The target is a bacterial DUF4160 domain-containing protein.

Target sequence: MTHPQPGLEEDDLFLMANLSPARTGLPFVVWISPRGNAQHDIRVKVSRGPAAHNFVTVALRPLRVIGGELSAQDLELLRRWVELNWDVLRGYWDGSIQYTEDAIAQLRSIA

Starting binder sequence: DDIIIKLSENDETYDLYYIKNAKILIIHDKKLDIIYLYQLPKSFDFSKDKVFIARAKSAGGIPPSPEFRIEVKNGKAKARRVR

Folding the sequences together gives this model.
């Protein structure tokens, strides 16, 4: 295939899927992605509303904010959700869970 | 200021949005209640009719799912999931 296609550029966050508060029990929106061609370890993005920008970037191992700001309380809530769902989040990142809806269906709420 | 443009009309499954300055295509699957975000090239232009595949890049093997066939016509867009 020699035809360039939109979306083939290398990017940490080329595809993301939204996880609403109703799904996670968190007071903010989480965005998950597969690794794709990322050279870093697993990250998620956080946003306060439905807007798909102004993300807080959170590395998961170790859990830390690496871009933007998140209160200590919100980071603790995220930590609990990540620990509850680690196998699913890792599986989606590394490709053992190929379909986004399969990953989402296995994720558990902290509510 | 980012301008959010609704690309879709009268579609029971997908609402499509475009965030103009960020060059982000948003696909809301209303049946699964999942919002997908795809980063598009800076040169992308929805004012021209076209068909393209929105897909995530993969380092190897089968590209991540989902993939959408996007048809742009007269400044509006429709999506069909192909994977």

All structures and effects on binding described here are computer predictions, and none is a laboratory measurement.

## Variant 1: positions 33, 57 and 81

Do the binder edits Asp33 to Ser, Lys57 to Phe and Arg81 to Val improve complementarity with the target? No, predicted binding worsens greatly.

In the starting design, the backbone of Asp33 hydrogen-bonds to target Arg23, Lys57 rests against target Asn37, and Arg81 forms a salt bridge with target Glu101. The variant cannot be placed reliably on the target. Valine cannot make that salt bridge, but the three edits cannot be judged separately.

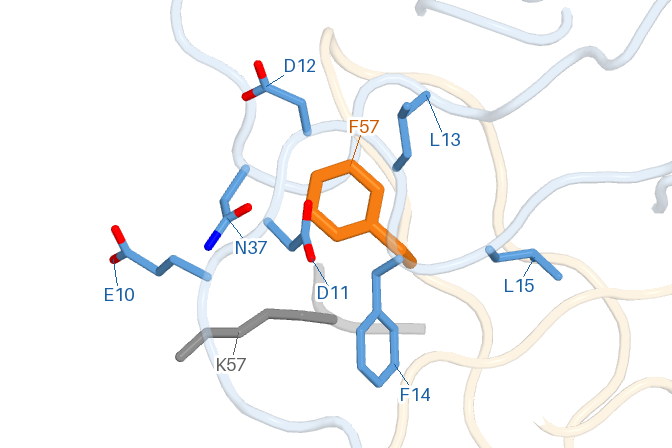
Lys57 to Phe, overlaid on the earlier pose near target Asp12, Leu13 and Asn37, with the old side chain gray, the new one orange and target residues blue. Dashes in these pictures mark polar contacts in a single prediction; only those that persist from model to model count as bonds in the text.

## Variant 2: position 65

Is there any binding benefit from Ser65 to Asn? None: it is a predicted liability.

Ser65, in a binder loop, lies against target Tyr99 and hydrogen-bonds through its backbone to Thr100. With asparagine, the pose becomes uncertain. Both side chains are polar, so the extra size may be the difficulty.

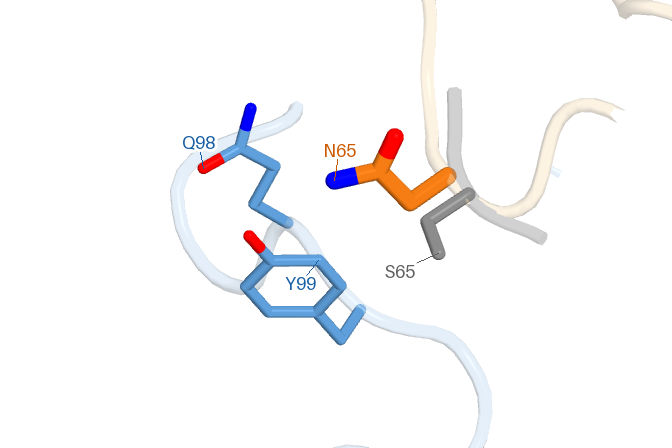
Ser65 to Asn, with target Gln98 and Tyr99.

## Variant 3: positions 34, 37 and 55

Are Ile34 to Lys, Leu37 to Trp and Arg55 to Val a help, a hindrance or neither? A major hindrance, as modelled.

Ile34 contacts target Glu101 and Ile104. Leu37, on the same binder strand, pairs its backbone with target Met16 and nestles among Met16, Trp31, Ala52 and Phe55. Arg55 has no consistent partner in this design. No dependable pose emerges for the variant. A charge at 34 or a bulky ring at 37 could spoil the hydrophobic fit, though neither is tested alone.

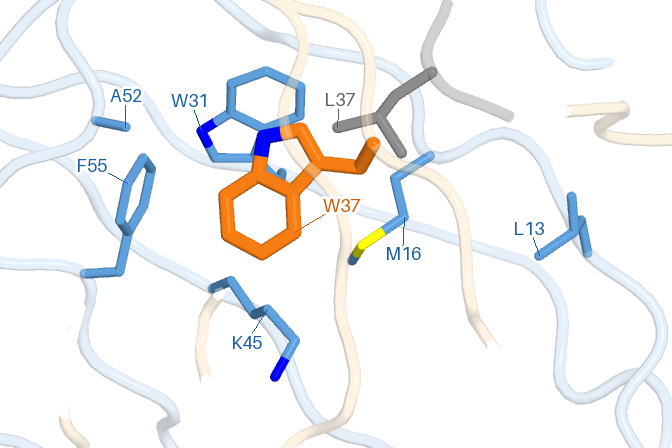
Leu37 to Trp, with target Met16, Trp31, Ala52 and Phe55.

## Variant 4: position 59

After Ala59 to Ser, does the binder attach better? No, it is expected to attach about as before.

Ala59 sits against target Asn37, while serine only brushes Gly36 and Asn37. The added hydroxyl appears to find no useful partner, and the starting design remains the running best.

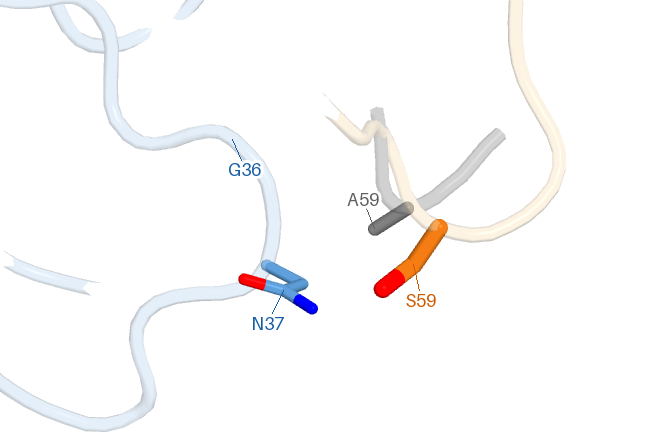
Ala59 to Ser, with target Gly36 and Asn37.

## Variant 5: position 63

How would Pro63 to Ala change the interaction? It is predicted to weaken it.

Pro63 only grazes target Gln98, yet the variant has no reliable pose. So faint a contact does not explain the loss. Proline restricts the backbone, and may help position the neighbouring binder loop.

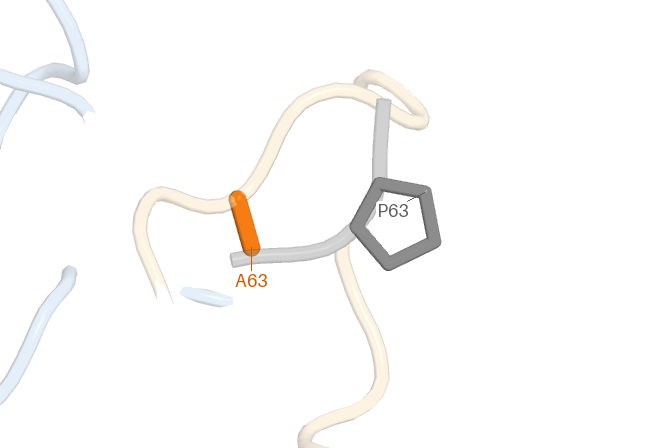
Pro63 to Ala, overlaid on the earlier pose, with no target residue close enough to draw.

## Variant 6: position 38

Does Tyr38 to Trp improve the fit at the interface? Yes, predicted binding improves greatly.

Tyr38, on the binder strand that pairs with the target, contacts target Leu15. Tryptophan keeps that contact and also reaches Leu13, so its broader ring probably buries more hydrophobic surface. Elsewhere, binder Leu32 trades its backbone hydrogen bond to target Arg23 for contact with Glu101. This variant becomes the running best, and Trp38 is carried forward.

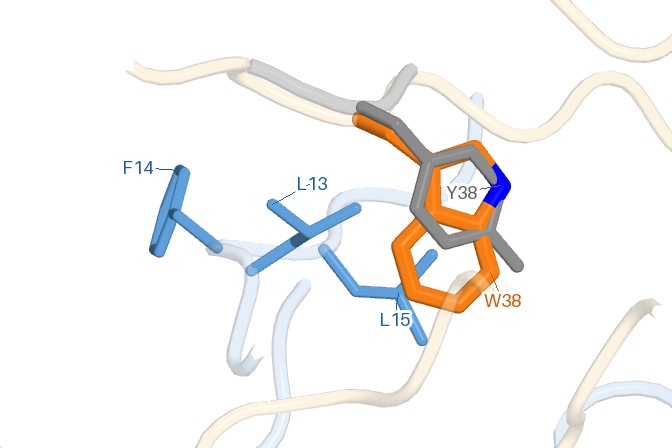
Tyr38 to Trp, with target Leu13, Phe14 and Leu15.

## Variant 7: position 65

Does binding gain anything from Ser65 to Phe? No, it is a severe liability in the prediction.

In the running best, Ser65 makes a backbone hydrogen bond with target Gln98 and lies against Tyr99. Phenylalanine might seem a natural partner for tyrosine, but the model finds no convincing placement. Together with the asparagine result, this suggests that the close backbone approach leaves room for only a small side chain.

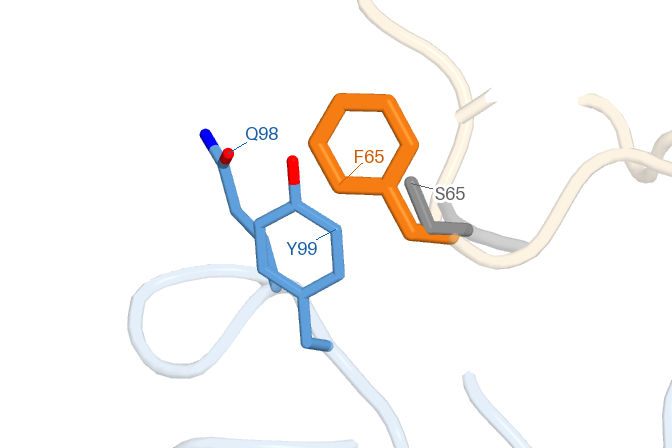
Ser65 to Phe, with target Gln98 and Tyr99.

## Variant 8: position 56

Does Ala56 to Ser help, hinder or do neither? It hinders predicted binding.

The methyl group of Ala56, on a second binder strand, sits against target Leu15. Serine only skims Leu15 and Pro34, although binder Lys57 gains contact with target Asp11. In this setting, the hydroxyl seems to loosen a hydrophobic contact without earning a hydrogen bond.

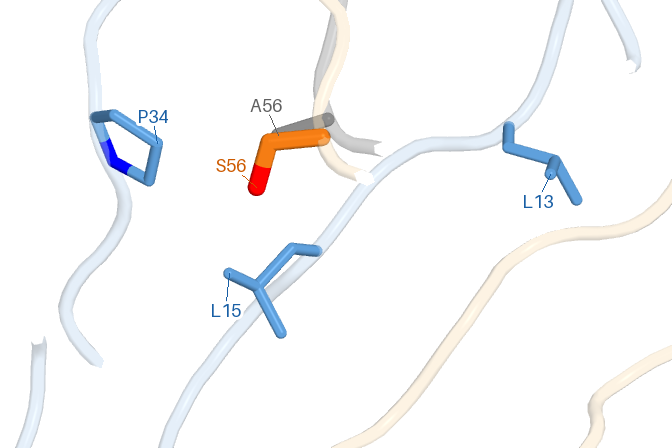
Ala56 to Ser, with target Leu13, Leu15 and Pro34.

## Variant 9: positions 44, 51 and 56

With Phe44 to Asn, Val51 to Ala and Ala56 to Phe, does the binder attach better? No, it is predicted to attach far less well.

Positions 44 and 51 have no lasting target contact before or after. Phe56 reaches beyond target Leu15 to Leu13, Phe14, Pro34 and Gly36, and binder Leu32 regains its bond to Arg23. However, Lys57 loses target Asn37, and Ser65 loses its backbone bond with Gln98. The ring may push its neighbours away, or the other edits may unsettle the binder's fold.

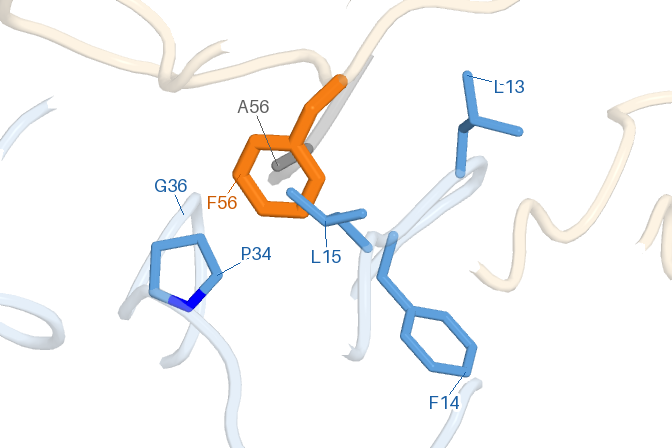
Ala56 to Phe, with target Leu13, Phe14, Leu15, Pro34 and Gly36.

## Variant 10: position 40

What would Leu40 to Phe do to the interaction? It would weaken it, according to the model.

Leu40, in the loop after the pairing strand, lightly touches target Leu13, and phenylalanine makes fuller contact there. The contacts do not explain the decline, a reminder that covering more of the target need not improve a design.

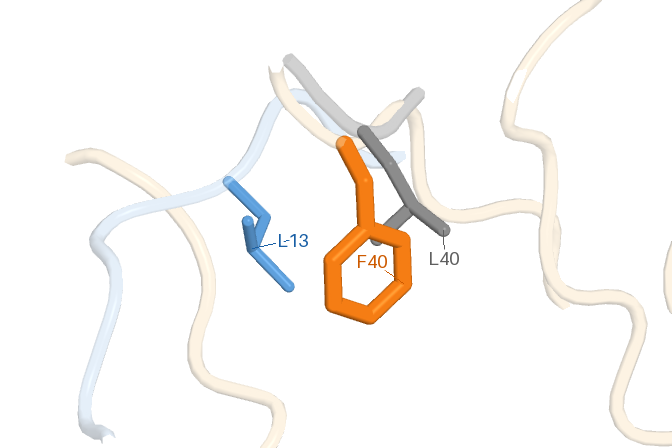
Leu40 to Phe, with target Leu13.

## Variant 11: positions 41, 56 and 83

Do Pro41 to Ala, Ala56 to Glu and Arg83 to Met improve complementarity? No, computed binding worsens sharply.

Pro41 grazes target Leu13, Arg83 grazes Gln98 and Tyr99, and Ala56 rests on Leu15. The variant settles into no trustworthy pose. A carboxylate beside that leucine is a plausible cause, but the other edits may contribute.

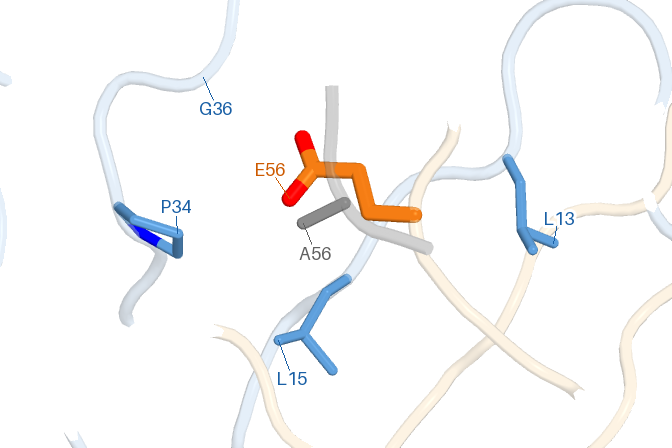
Ala56 to Glu, with target Leu13, Leu15, Pro34 and Gly36.

## Variant 12: position 37

Is there any benefit from Leu37 to Val? None: the prediction makes it a large liability.

Valine keeps the backbone bond with target Met16 and still contacts Met16 and Trp31, but falls short of Ala52 and Phe55. A backbone bond gained between binder Ser65 and target Thr100 does not compensate. Valine suits strands well, but this hydrophobic site appears to need leucine's reach.

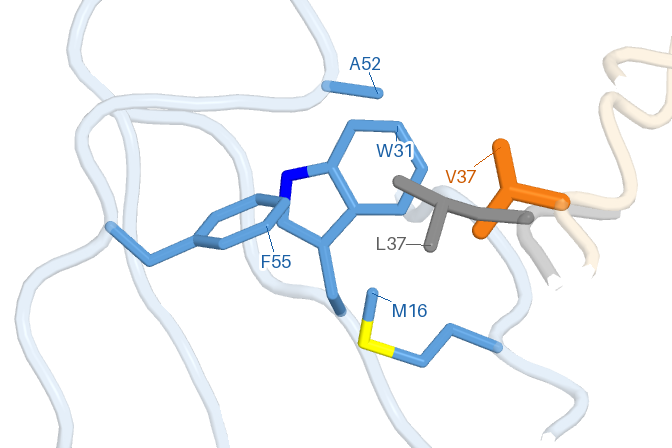
Leu37 to Val, with target Met16, Trp31, Ala52 and Phe55.

## Variant 13: position 55

Is Arg55 to Ala a help, a hindrance or neither? A predicted hindrance.

In the running best, Arg55 forms a salt bridge with target Asp12 and a backbone hydrogen bond with Leu13. Alanine retains only a faint touch on Leu13. Binder Ala56 also loses target Leu15, while Val51 picks up Pro4. The positive charge probably helps hold this strand against the target's acidic loop.

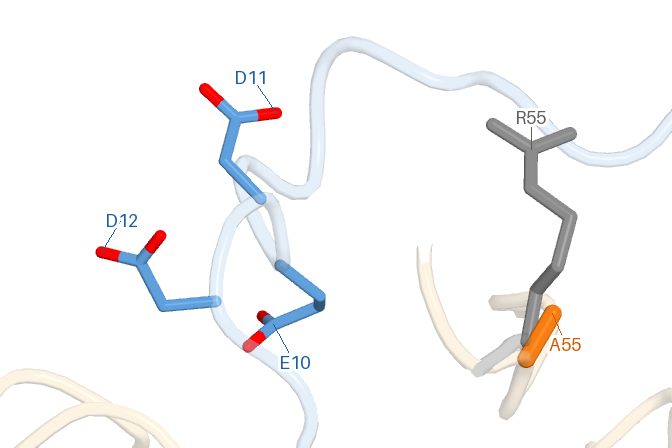
Arg55 to Ala, with target Glu10, Asp11 and Asp12.

## Variant 14: position 57

Does the binder hold on better after Lys57 to Tyr? No, it is expected to hold less well.

Lys57 here contacts target Asp12, Leu13, Gly36 and Asn37, and bonds with the Leu13 backbone. Tyrosine keeps the other contacts but loses Leu13, including the hydrogen bond. A flexible, positive side chain may suit this acidic neighbourhood better than an aromatic ring.

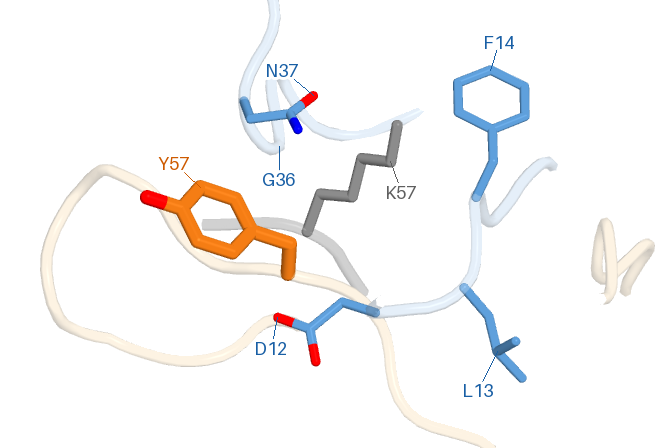
Lys57 to Tyr, with target Asp12, Leu13, Gly36 and Asn37.

## Variant 15: positions 39, 53 and 58

How would Gln39 to Arg, Ile53 to Glu and Ser58 to Ala change the interaction? They are predicted to weaken it greatly.

Arg39 keeps the backbone bond with target Phe14 but loses glutamine's close fit against it. Position 53 swaps faint contacts with target Leu8, Glu9 and Asp11 for one with Leu13, and position 58 still brushes Gly36 and Asn37.

The whole pose shifts. Binder Leu32 gains a bond to target Arg23, and Ile35 engages Asn18 and Trp31 further, but Asp33 loses Arg23, Ile34 loses Glu101 and Pro64 loses Pro34. Repulsion between Glu53 and the acidic loop is one possible cause, though no edit is isolated.

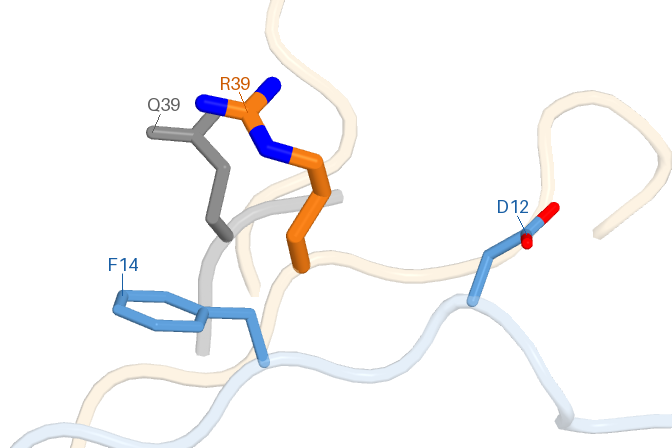
Gln39 to Arg, with target Asp12 and Phe14.

## Variant 16: position 53

Does Ile53 to His improve the fit? No, predicted binding is essentially unchanged.

Isoleucine skims target Leu8, Glu9 and Asp11, and histidine skims Leu8 and Leu13. Neither engages firmly, which probably explains the tolerance. The running best keeps Ile53.

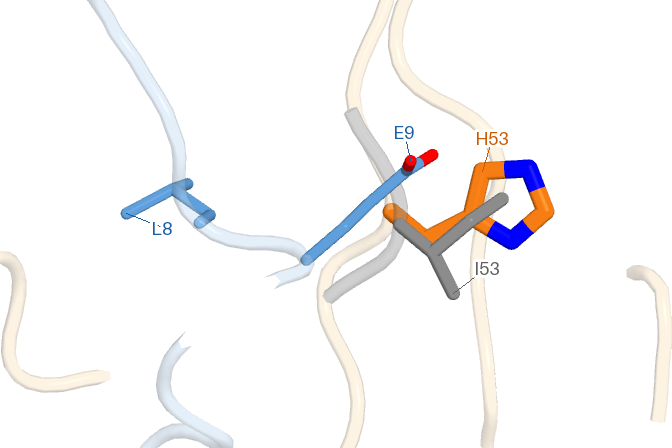
Ile53 to His, with target Leu8 and Glu9.

## Variant 17: position 12

Is there any binding benefit from binder Glu12 to Pro? Yes, a predicted benefit.

Neither residue makes sustained contact with the target, so the contacts offer no explanation. Proline may stiffen this binder loop, or removing a negative charge may ease the approach to an acidic target. Pro12 joins Trp38 in the new running best.

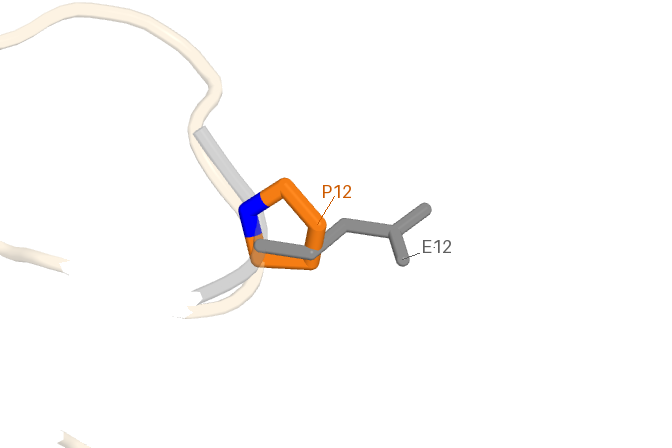
Binder Glu12 to Pro, with no target residue near enough to draw.

## Variant 18: position 56

With Pro12 in place, is Ala56 to Ser a help, a hindrance or neither? A strong hindrance, as modelled.

Serine replaces alanine's hydrophobic contact with target Leu15 by a hydrogen bond to that residue's backbone. Binder Arg55 and Lys57 both lose their backbone bonds with Leu13, and Lys57 also loses Asp12. New contacts from binder Leu37 to target Ala52, Pro41 to Asp12 and Phe44 to Leu8 do not make up for this. Here the hydroxyl's bond seems to come at the expense of its neighbours' pairing.

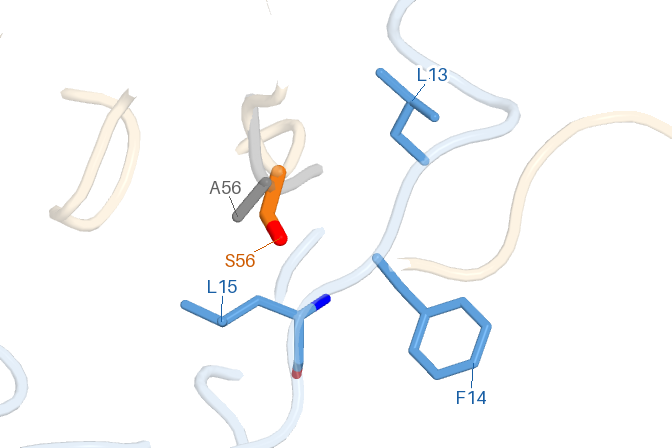
Ala56 to Ser, with target Leu13, Phe14 and Leu15.

## Variant 19: positions 44, 56 and 64

After Phe44 to Met, Ala56 to Ser and Pro64 to Ile, does the binder attach better? Yes, it is predicted to attach better.

Position 44 has no regular target contact either way. Ser56 now stays against target Leu15 while hydrogen-bonding to the Leu13 backbone. Ile64 keeps proline's contact with target Pro34 and extends to Tyr92 and Gln98. Binder Ser58 gains hydrogen bonds to the backbones of target Trp93 and Asp94. Lys57 leaves Leu13 and forms a backbone bond with Gly36, which Ala59 gives up.

Since Ser56 alone is unfavourable, its companions probably either outweigh it or let it sit differently. The reach of Ile64 is a plausible contributor, but is not tested separately. All three edits are carried forward.

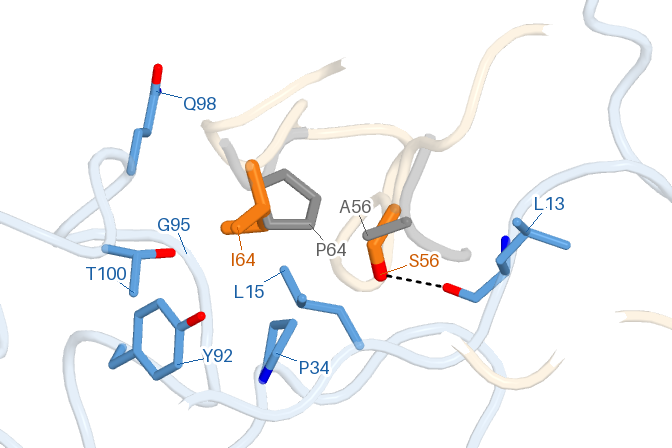
Pro64 to Ile and Ala56 to Ser, with target Leu13, Leu15, Pro34, Tyr92 and Gln98.

## What this target wants from a binder

The best design overall is variant 19, carrying Glu12 to Pro, Tyr38 to Trp, Phe44 to Met, Ala56 to Ser and Pro64 to Ile. Its interface is modelled with confidence, and its predicted binding is far better than the starting design's.

Final binder sequence: DDIIIKLSENDPTYDLYYIKNAKILIIHDKKLDIIYLWQLPKSMDFSKDKVFIARSKSAGGIPISPEFRIEVKNGKAKARRVR

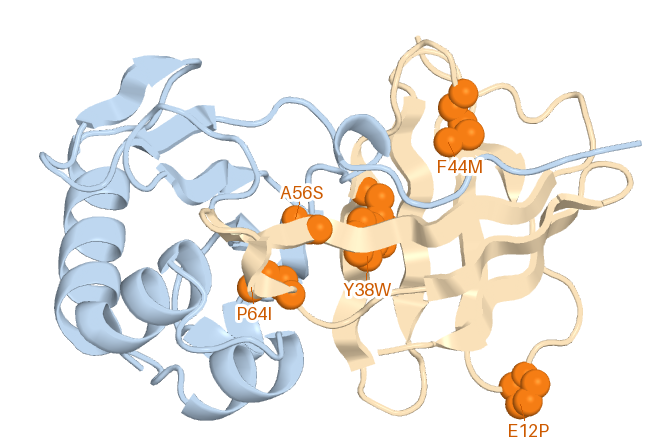
The final complex, with the target pale blue, the binder pale orange and side chains that differ from the start as orange spheres.

The predictions favor a binder strand whose positions 35, 37 and 39 pair with the backbones of target Asn18, Met16 and Phe14. Along it, they favor leucine at 37 to reach target Met16, Trp31 and Phe55, and tryptophan at 38 to cover Leu13 and Leu15. Binder Ile34 and Tyr36 add contact with the target helix bearing Thr100, Glu101 and Ile104.

On the second strand, they favor positive Arg55 and Lys57 near target Asp12 and a small residue at 56, with serine succeeding only alongside Met44 and Ile64. Further along, the best design uses hydrophobic Ile64 against target Pro34 and Tyr92, small Ser65 beside Tyr99, and Arg81 opposite Glu101. Proline is favored at binder positions 12 and 63 despite little or no target contact.

The predictions argue against shortening Leu37, enlarging Ser65, removing the charge at 55, or placing an aromatic ring at 40 or 57. Bulky or acidic residues at 56 also look risky, though they appear only in combination with other edits.